Researcher: A tryptophan sits on a strand of our target, the addiction module toxin RelE from Phyllobacterium zundukense, and the binder is a nanobody. Both are numbered sequentially, without an antibody scheme.

The target is: MKQLKFLGDSIKRLRDFPAFARQDAGYQLDKVQRGEEPDDYKPMPSISRGVAEIRIWDDSGTYRLIYTAKMPDAVCVLSVFQKKTQTTRAQEIRLA

The starting nanobody is: QVQLVESGGGLVQAGGSLRLSCAASGFTFSSDSMRWYRQAPGKEREWVAAILSDDDNTYYADSVKGRFTISRDNAKNTVYLQMNSLKPEDTAVYYCNVIVKVDDDTGDNYWGQGTQVTVSA

The two are predicted to dock like this:
Amino acid sequence: MKQLKFLGDSIKRLRDFPAFARQDAGYQLDKVQRGEEPDDYKPMPSISRGVAEIRIWDDSGTYRLIYTAKMPDAVCVLSVFQKKTQTTRAQEIRLA
Amino acid sequence: QVQLVESGGGLVQAGGSLRLSCAASGFTFSSDSMRWYRQAPGKEREWVAAILSDDDNTYYADSVKGRFTISRDNAKNTVYLQMNSLKPEDTAVYYCNVIVKVDDDTGDNYWGQGTQVTVSA
């Protein structure tokens, strides 16, 4: 089981998710730590090879966890954000 | 078209039980996660429970964990919320919810009309 590491303020952002989204995020990350795929994810080669995005669907909006599991002993959460509008997406991707 | 219809609400004494139903139509029921929310007078709507589209994986708000059980019957396109050990604080309108994914970035959010649960001391 890989260790879970959070870069920057990503753990704080995750803790601020609504209760459903926080529980779903934890469950999906636990799957990745065990070598399984998240239920809803997308590879993000535009950021870097081996980087992917977990997509979490809540009534308040969608939430994204940008992560990489390329390392043999760790899963790194690079960025965590809520997608509120189409115009905010480019800024959030660049920060990841 | 997507339709969610809740039923099973009512008046119950503290310590009692109720089972809510949410009949769903107009989307592929087994492929989307289903959720229950509630809204008490003067409060914001809050998430209560969810059941994922896979193998009955379930999540619960801390305030209901151990007392409420969410389940689904895919043959009947119905989600249930079994509510045990009810407290006056559980008094609220209970709503069924689904987000039907449209594309990678967009989902349509659907709500039922709600069913009233009143728990008296």
């Amino acid at each position: 089981m890989k260790q879970l590491k959070f870069l920057g303020d990503s753990i704080k952002r995750l803790r601020d998710f609504p209760a459903f989204a926080r529980q779903d995020a934890g469950y999906q990350l636990d799957k990745v730590q065990r070598g399984e795929e998240p239920d809803d994810y997308k590879p993000m080669p535009s950021i870097s090879r081996g980087v992917a995005e977990i997509r979490i669907w809540d009534d308040s909006g969608t939430y994204r966890l940008i992560y990489t599991a390329k390392m043999p002993d760790a899963v790194c959460v690079l960025s965590v954000f809520q997608k509120k509008t189409q115009t905010t997406r480019a800024q959030e991707i660049r920060l990841a | 078209q997507v339709q969610l219809v809740e039923s099973g609400g009512g008046l119950v004494q503290a310590g009692g039980s109720l089972r809510l139903s949410c009949a769903a139509s107009g989307f592929t029921f087994s492929s989307d996660s289903m959720r229950w929310y509630r809204q008490a007078p003067g409060k914001e709507r809050e998430w209560v429970a969810a059941i994922l589209s896979d193998d009955d994986n379930t999540y619960y708000a801390d305030s209901v964990k151990g007392r409420f059980t969410i389940s689904r019957d895919n043959a009947k396109n119905t989600v249930y919320l079994q509510m045990n050990s009810l407290k006056p604080e559980d008094t609220a309108v209970y709503y069924c919810n689904v987000i039907v994914k449209v594309d990678d970035d967009t989902g349509d959010n659907y709500w039922g009309q709600g069913t009233q649960v009143t728990v008296s001391a």

Modeller: That is the target's Trp57, and the site also takes in a helix bearing Phe20 and Tyr27. Every structure and outcome here is predicted, and nothing is measured. Each trial is compared with the parent, the best design so far.

Researcher: Suppose N57E and Y59P go into the binder's CDR2 together. What happens?

Modeller: Binding probably weakens. Binder Tyr59 lies against the target's Phe20, Gln23, Asp24 and Tyr27 and hydrogen-bonds to Asp24, whereas proline reaches only Gln23. Binder Glu57 meets Tyr27 as the asparagine does. The lost ring is the likelier cause, though the pair isn't separated.

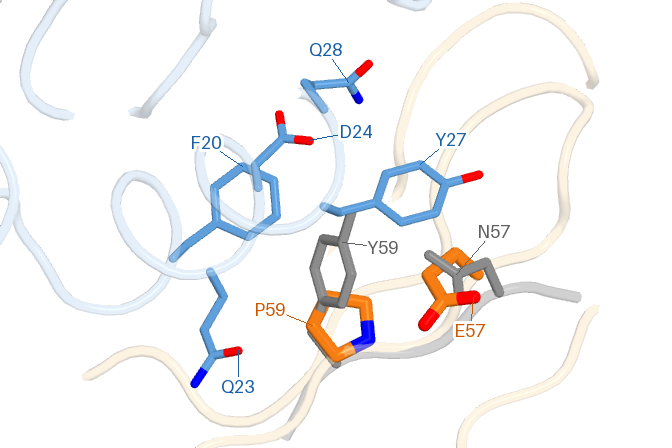
Y59P and N57E beside target Phe20, Gln23, Asp24 and Tyr27, with old side chains gray, new ones orange and target residues blue. Here and below, any dashes link polar atoms that lie close in one sampled model; a bond that most other predictions lack is treated as absent in the text.

Researcher: What do K101L and D105A, in CDR3, do to binding?

Modeller: They weaken it, by prediction. Binder Lys101 forms a salt bridge with target Asp40, and binder Asp105 with target Arg64 and Lys83. With both charges gone, the nanobody docks differently: the leucine meets target Phe6, Leu14, Arg15 and Arg22, and the alanine grazes Ile11 and Arg15.

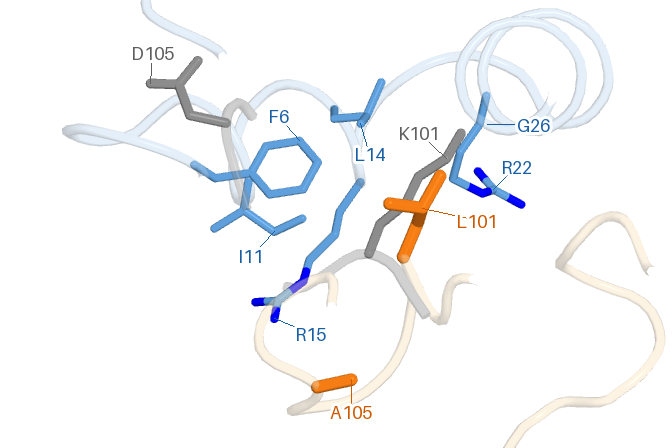
K101L and D105A near target Phe6, Ile11, Leu14, Arg15 and Arg22, with the old binder laid onto the new pose.

Researcher: Is D103E, in CDR3, likely to make the binder stickier?

Modeller: No, likely far less sticky. Either acid only brushes target Trp57, though neighbouring binder Asp104 loses its backbone hydrogen bond to target Arg64. The longer side chain may disturb the loop, but the contacts hardly explain so large a drop.

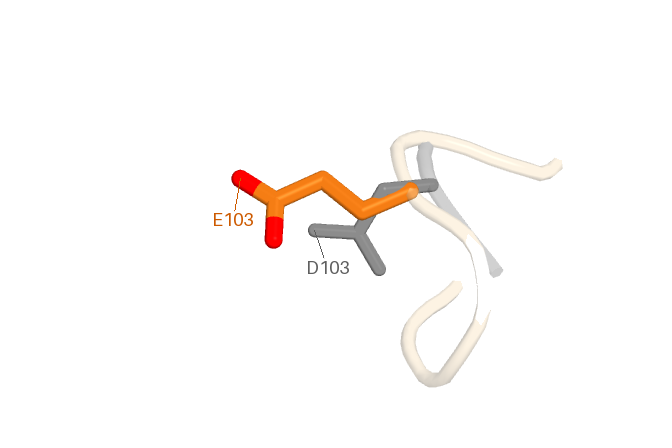
D103E, with no target residue close enough to be drawn.

Researcher: Is it fair to say that R35V, in CDR1, outperforms the parent?

Modeller: No, it is predicted to fall far short. Binder Arg35 rests on target Phe20 and hydrogen-bonds to the backbone of target Trp57. With valine, no reliable binding arrangement emerges. A short, branched side chain may leave a gap beside Phe20.

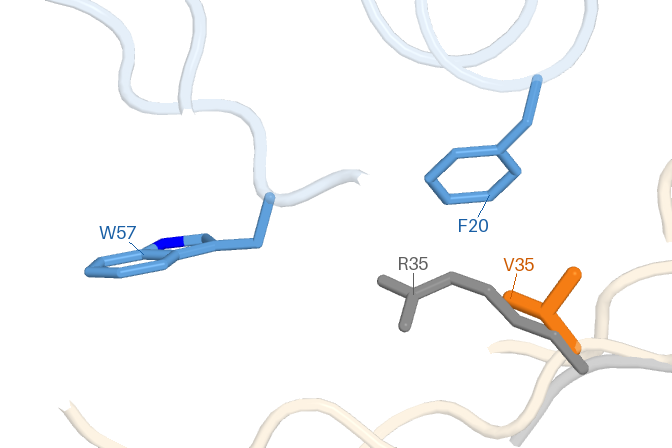
R35V near target Phe20 and Trp57, with the variant laid onto the earlier design's pose.

Researcher: Does K101I lose or gain affinity?

Modeller: It loses a great deal of predicted affinity, and the complex becomes uncertain. The binder's lysine lies along target Trp57 and ends at target Asp40. Isoleucine is hydrophobic but lacks that reach and charge, which suggests this spot needs more than a greasy surface.

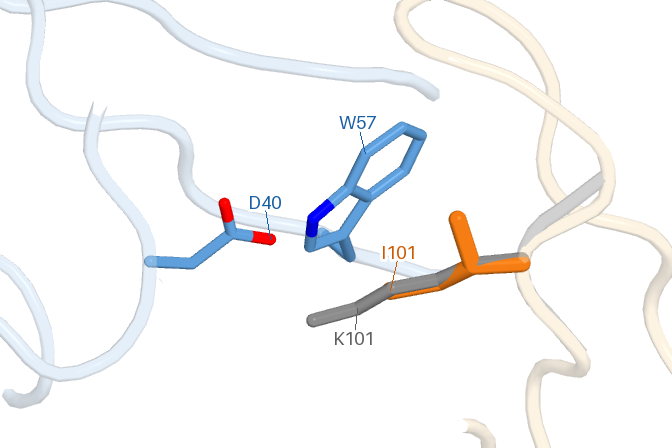
K101I beside target Asp40 and Trp57.

Researcher: Suppose we introduce Y59R with G107L, in CDR3. What then?

Modeller: Binding would probably weaken. Binder Arg59 keeps target Phe20 and Tyr27 and forms salt bridges with Asp24 and Asp39, but loses Gln23. Binder Leu107 presses on target Trp57 and Gly61, where glycine hardly touches, while binder Ile99 comes off Trp57. Binder Arg35 also pairs with target Asp58. The new salt bridges apparently don't repay the disturbed packing, and neither mutation can be blamed alone.

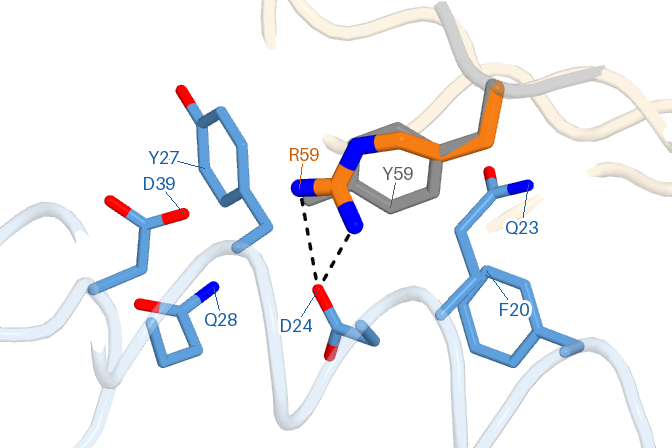
Y59R among target Phe20, Gln23, Asp24, Tyr27 and Asp39, with the old binder laid onto the new pose.

Researcher: What does Y59D do on its own?

Modeller: It sharply weakens predicted binding, leaving no convincing pose. Aspartate probably can't cover the target helix as the ring does, and it would bring a negative charge near target Asp24.

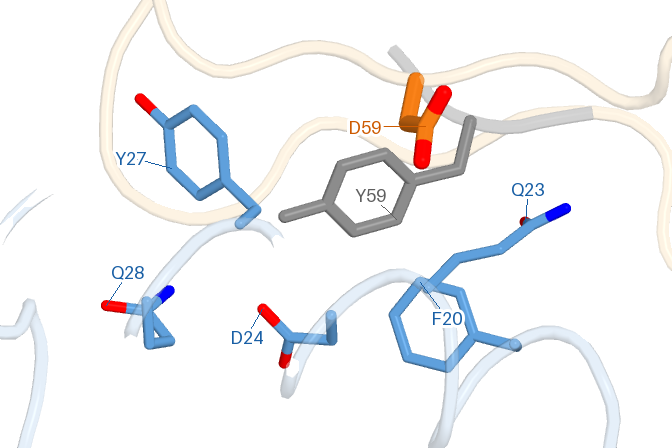
Y59D beside target Phe20, Gln23, Asp24 and Tyr27.

Researcher: Are R35H and D54S together likely to make it stickier?

Modeller: Yes, likely stickier, and this becomes the parent. In CDR2, binder Asp54 sits close to the like charge of target Asp39, and serine turns that into a hydrogen bond. Binder His35 keeps the Phe20 contact but gives up the bond to Trp57's backbone. Around target Asp59, binder Tyr37 loses its hydrogen bond and binder Asn109 switches from backbone to side chain. Relieved repulsion is a plausible reason, but the credit belongs to the pair.

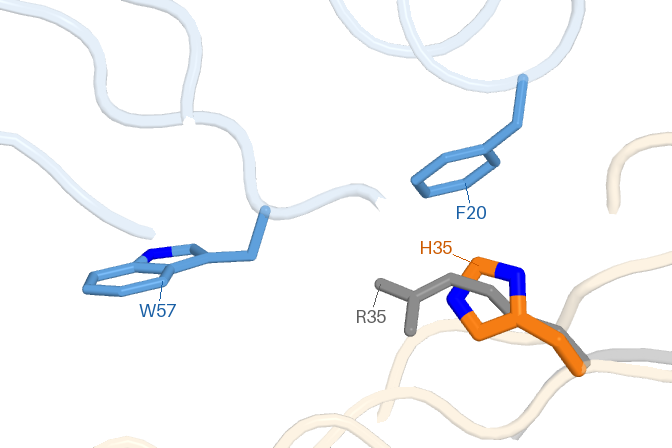
R35H beside target Phe20 and Trp57.

Researcher: Would you say D104N, in CDR3, outperforms this parent?

Modeller: No, it is predicted to be on par, so the parent stays. Binder Asp104 has salt bridges to target Lys42 and Arg55. Asparagine gives these up but hydrogen-bonds to Arg55 and keeps the backbone bond to Arg64, so a neutral polar group seems sufficient.

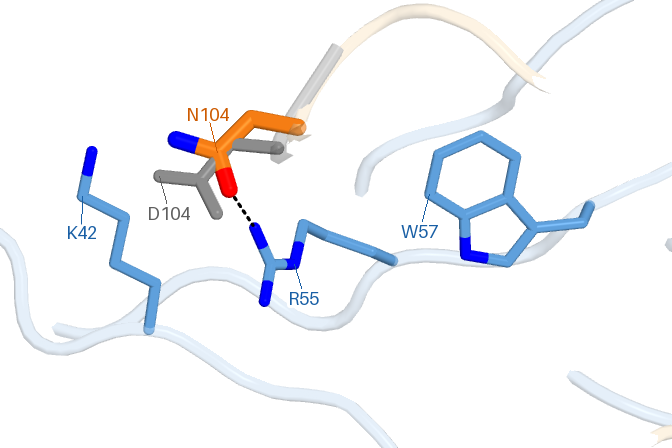
D104N beside target Lys42, Arg55 and Trp57.

Researcher: Does D105W gain affinity or lose it?

Modeller: Neither, by prediction, and it isn't kept. The salt bridges to target Arg64 and Lys83 vanish, while tryptophan still leans on Lys83. Either its broad face compensates or those bridges contribute little.

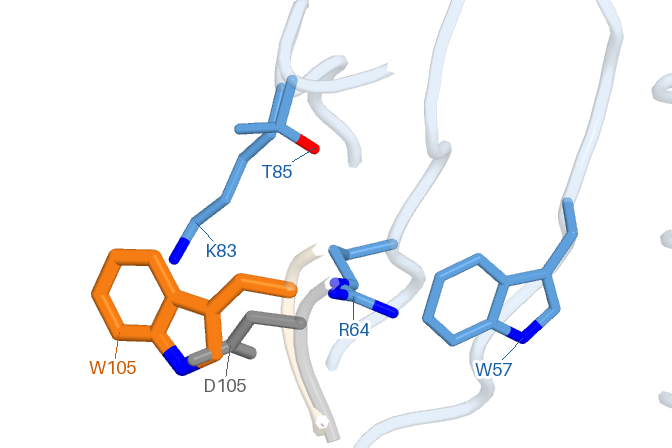
D105W near target Trp57, Arg64 and Lys83, with the old binder laid onto the new pose.

Researcher: Suppose D56S goes into CDR2. How does binding respond?

Modeller: It likely improves, and the mutation is carried forward. Neither side chain makes lasting contact with the target, so the contacts offer no explanation. Shedding a negative charge from a loop near target Asp39 might help.

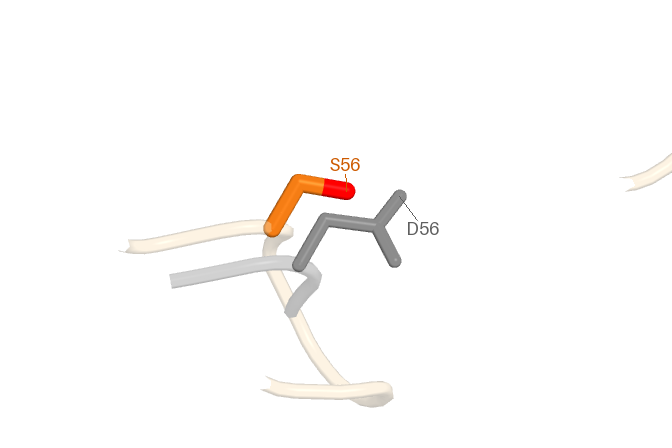
D56S, with no target residue near enough to be drawn.

Researcher: What does S54R do?

Modeller: It weakens modelled binding. Arginine touches target Asp39 but loses serine's hydrogen bond and forms no salt bridge there, although binder Asp55 gains one with target Lys31. A small donor seems to fit better than a long, positive one.

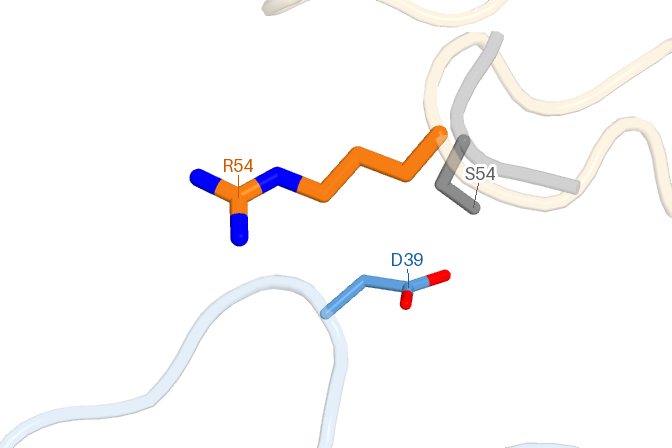
S54R beside target Asp39.

Researcher: Is S33V, in CDR1, combined with Y59I likely to be stickier?

Modeller: No, likely much less sticky. Binder Val33 sits against target Phe20, which serine only skims. Binder Ile59 touches the same helix residues as tyrosine but cannot hydrogen-bond to Asp24. Binder Ser54 also loses its bond to target Asp39, and binder Asp55 lets go of target Tyr27, though binder Asn57 gains a bond there. Hydrophobic contact seems a poor substitute for this polar network, but the mutations share the result.

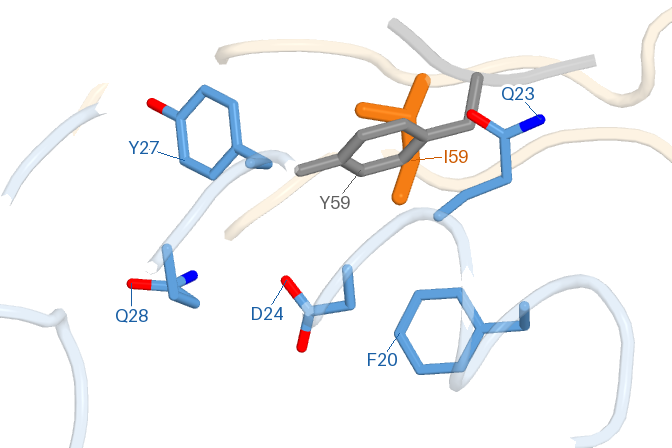
Y59I beside target Phe20, Gln23, Asp24 and Tyr27.

Researcher: Is it true that D32Y, in CDR1, outperforms the parent?

Modeller: Yes, it is predicted to, and it becomes the new parent. Neither residue touches the target consistently, so the cause is unclear. Removing an acid in the neighbourhood of target Asp40 is one possibility.

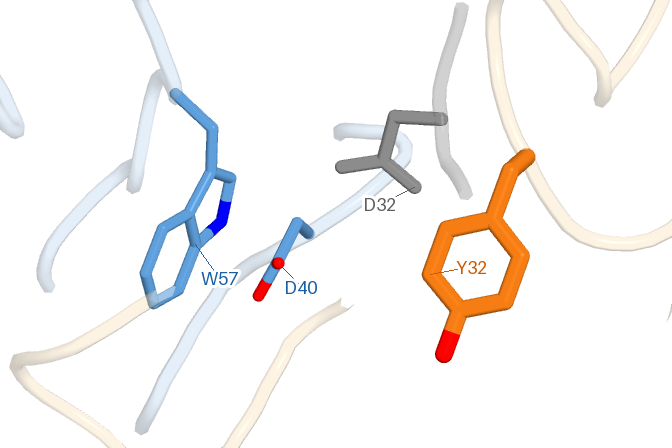
D32Y with target Asp40 and Trp57.

Researcher: Does I99G, in CDR3, lose or gain affinity?

Modeller: It loses heavily in the prediction, with no dependable placement on the target. Binder Ile99 nestles against target Trp57 and Asp58. Glycine removes that packing and may also loosen the base of the loop.

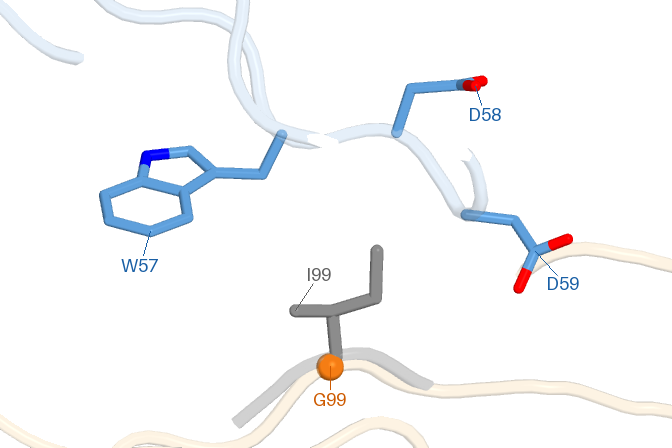
I99G near target Trp57, Asp58 and Asp59, with the variant laid onto the earlier design's pose.

Researcher: Suppose N57M is introduced into CDR2. What happens to binding?

Modeller: Probably little change, so the parent stands. Methionine rests on target Tyr27 just as asparagine does, while binder Arg45 loses a salt bridge to target Asp59. The extra hydrophobicity seems to bring no net benefit.

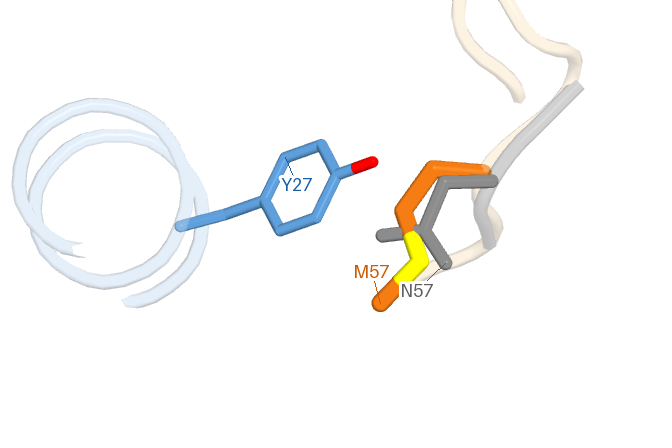
N57M beside target Tyr27.

Researcher: Which design is best overall?

Modeller: The one carrying D32Y, R35H, D54S and D56S. It is predicted to bind far better than the start, with a confidently modelled interface.

Its sequence is: QVQLVESGGGLVQAGGSLRLSCAASGFTFSSYSMHWYRQAPGKEREWVAAILSSDSNTYYADSVKGRFTISRDNAKNTVYLQMNSLKPEDTAVYYCNVIVKVDDDTGDNYWGQGTQVTVSA

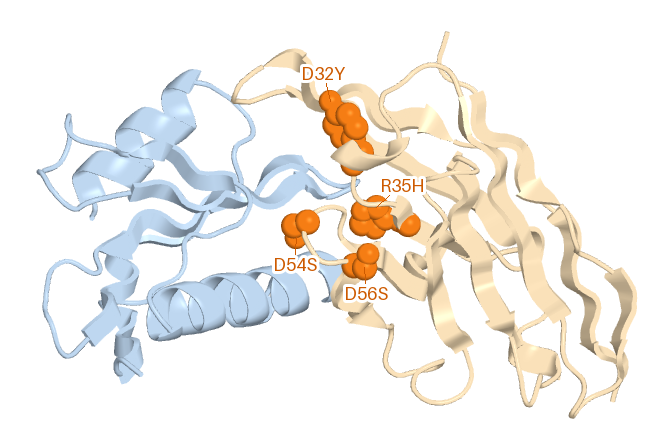
The whole final complex, with the target pale blue, the binder pale orange and side chains that differ from the start as orange spheres.

Researcher: So what does this target want from a binder?

Modeller: The predictions favor covering two aromatic patches. On the target helix, binder Tyr59 spans Phe20 to Tyr27 and bonds to Asp24, and every variant replacing it fares worse. Binder position 35 seems to need enough reach for Phe20, as histidine or arginine has, with framework Trp47 alongside. At target Trp57, they favor the hydrophobic bulk of binder Ile99 and the long, positive Lys101, which also reaches target Asp40.

Around those patches, they favor a small hydrogen-bond donor at binder position 54, facing target Asp39, and neutral residues over aspartate at binder positions 32 and 56. Binder positions 57, 104 and 105 each tolerate a substitution, so not every salt bridge looks essential. What they disfavor in the binder is valine at 35, arginine at 54, an acid at 59, glycine at 99, a purely hydrophobic side chain at 101, and lengthening Asp103 to glutamate.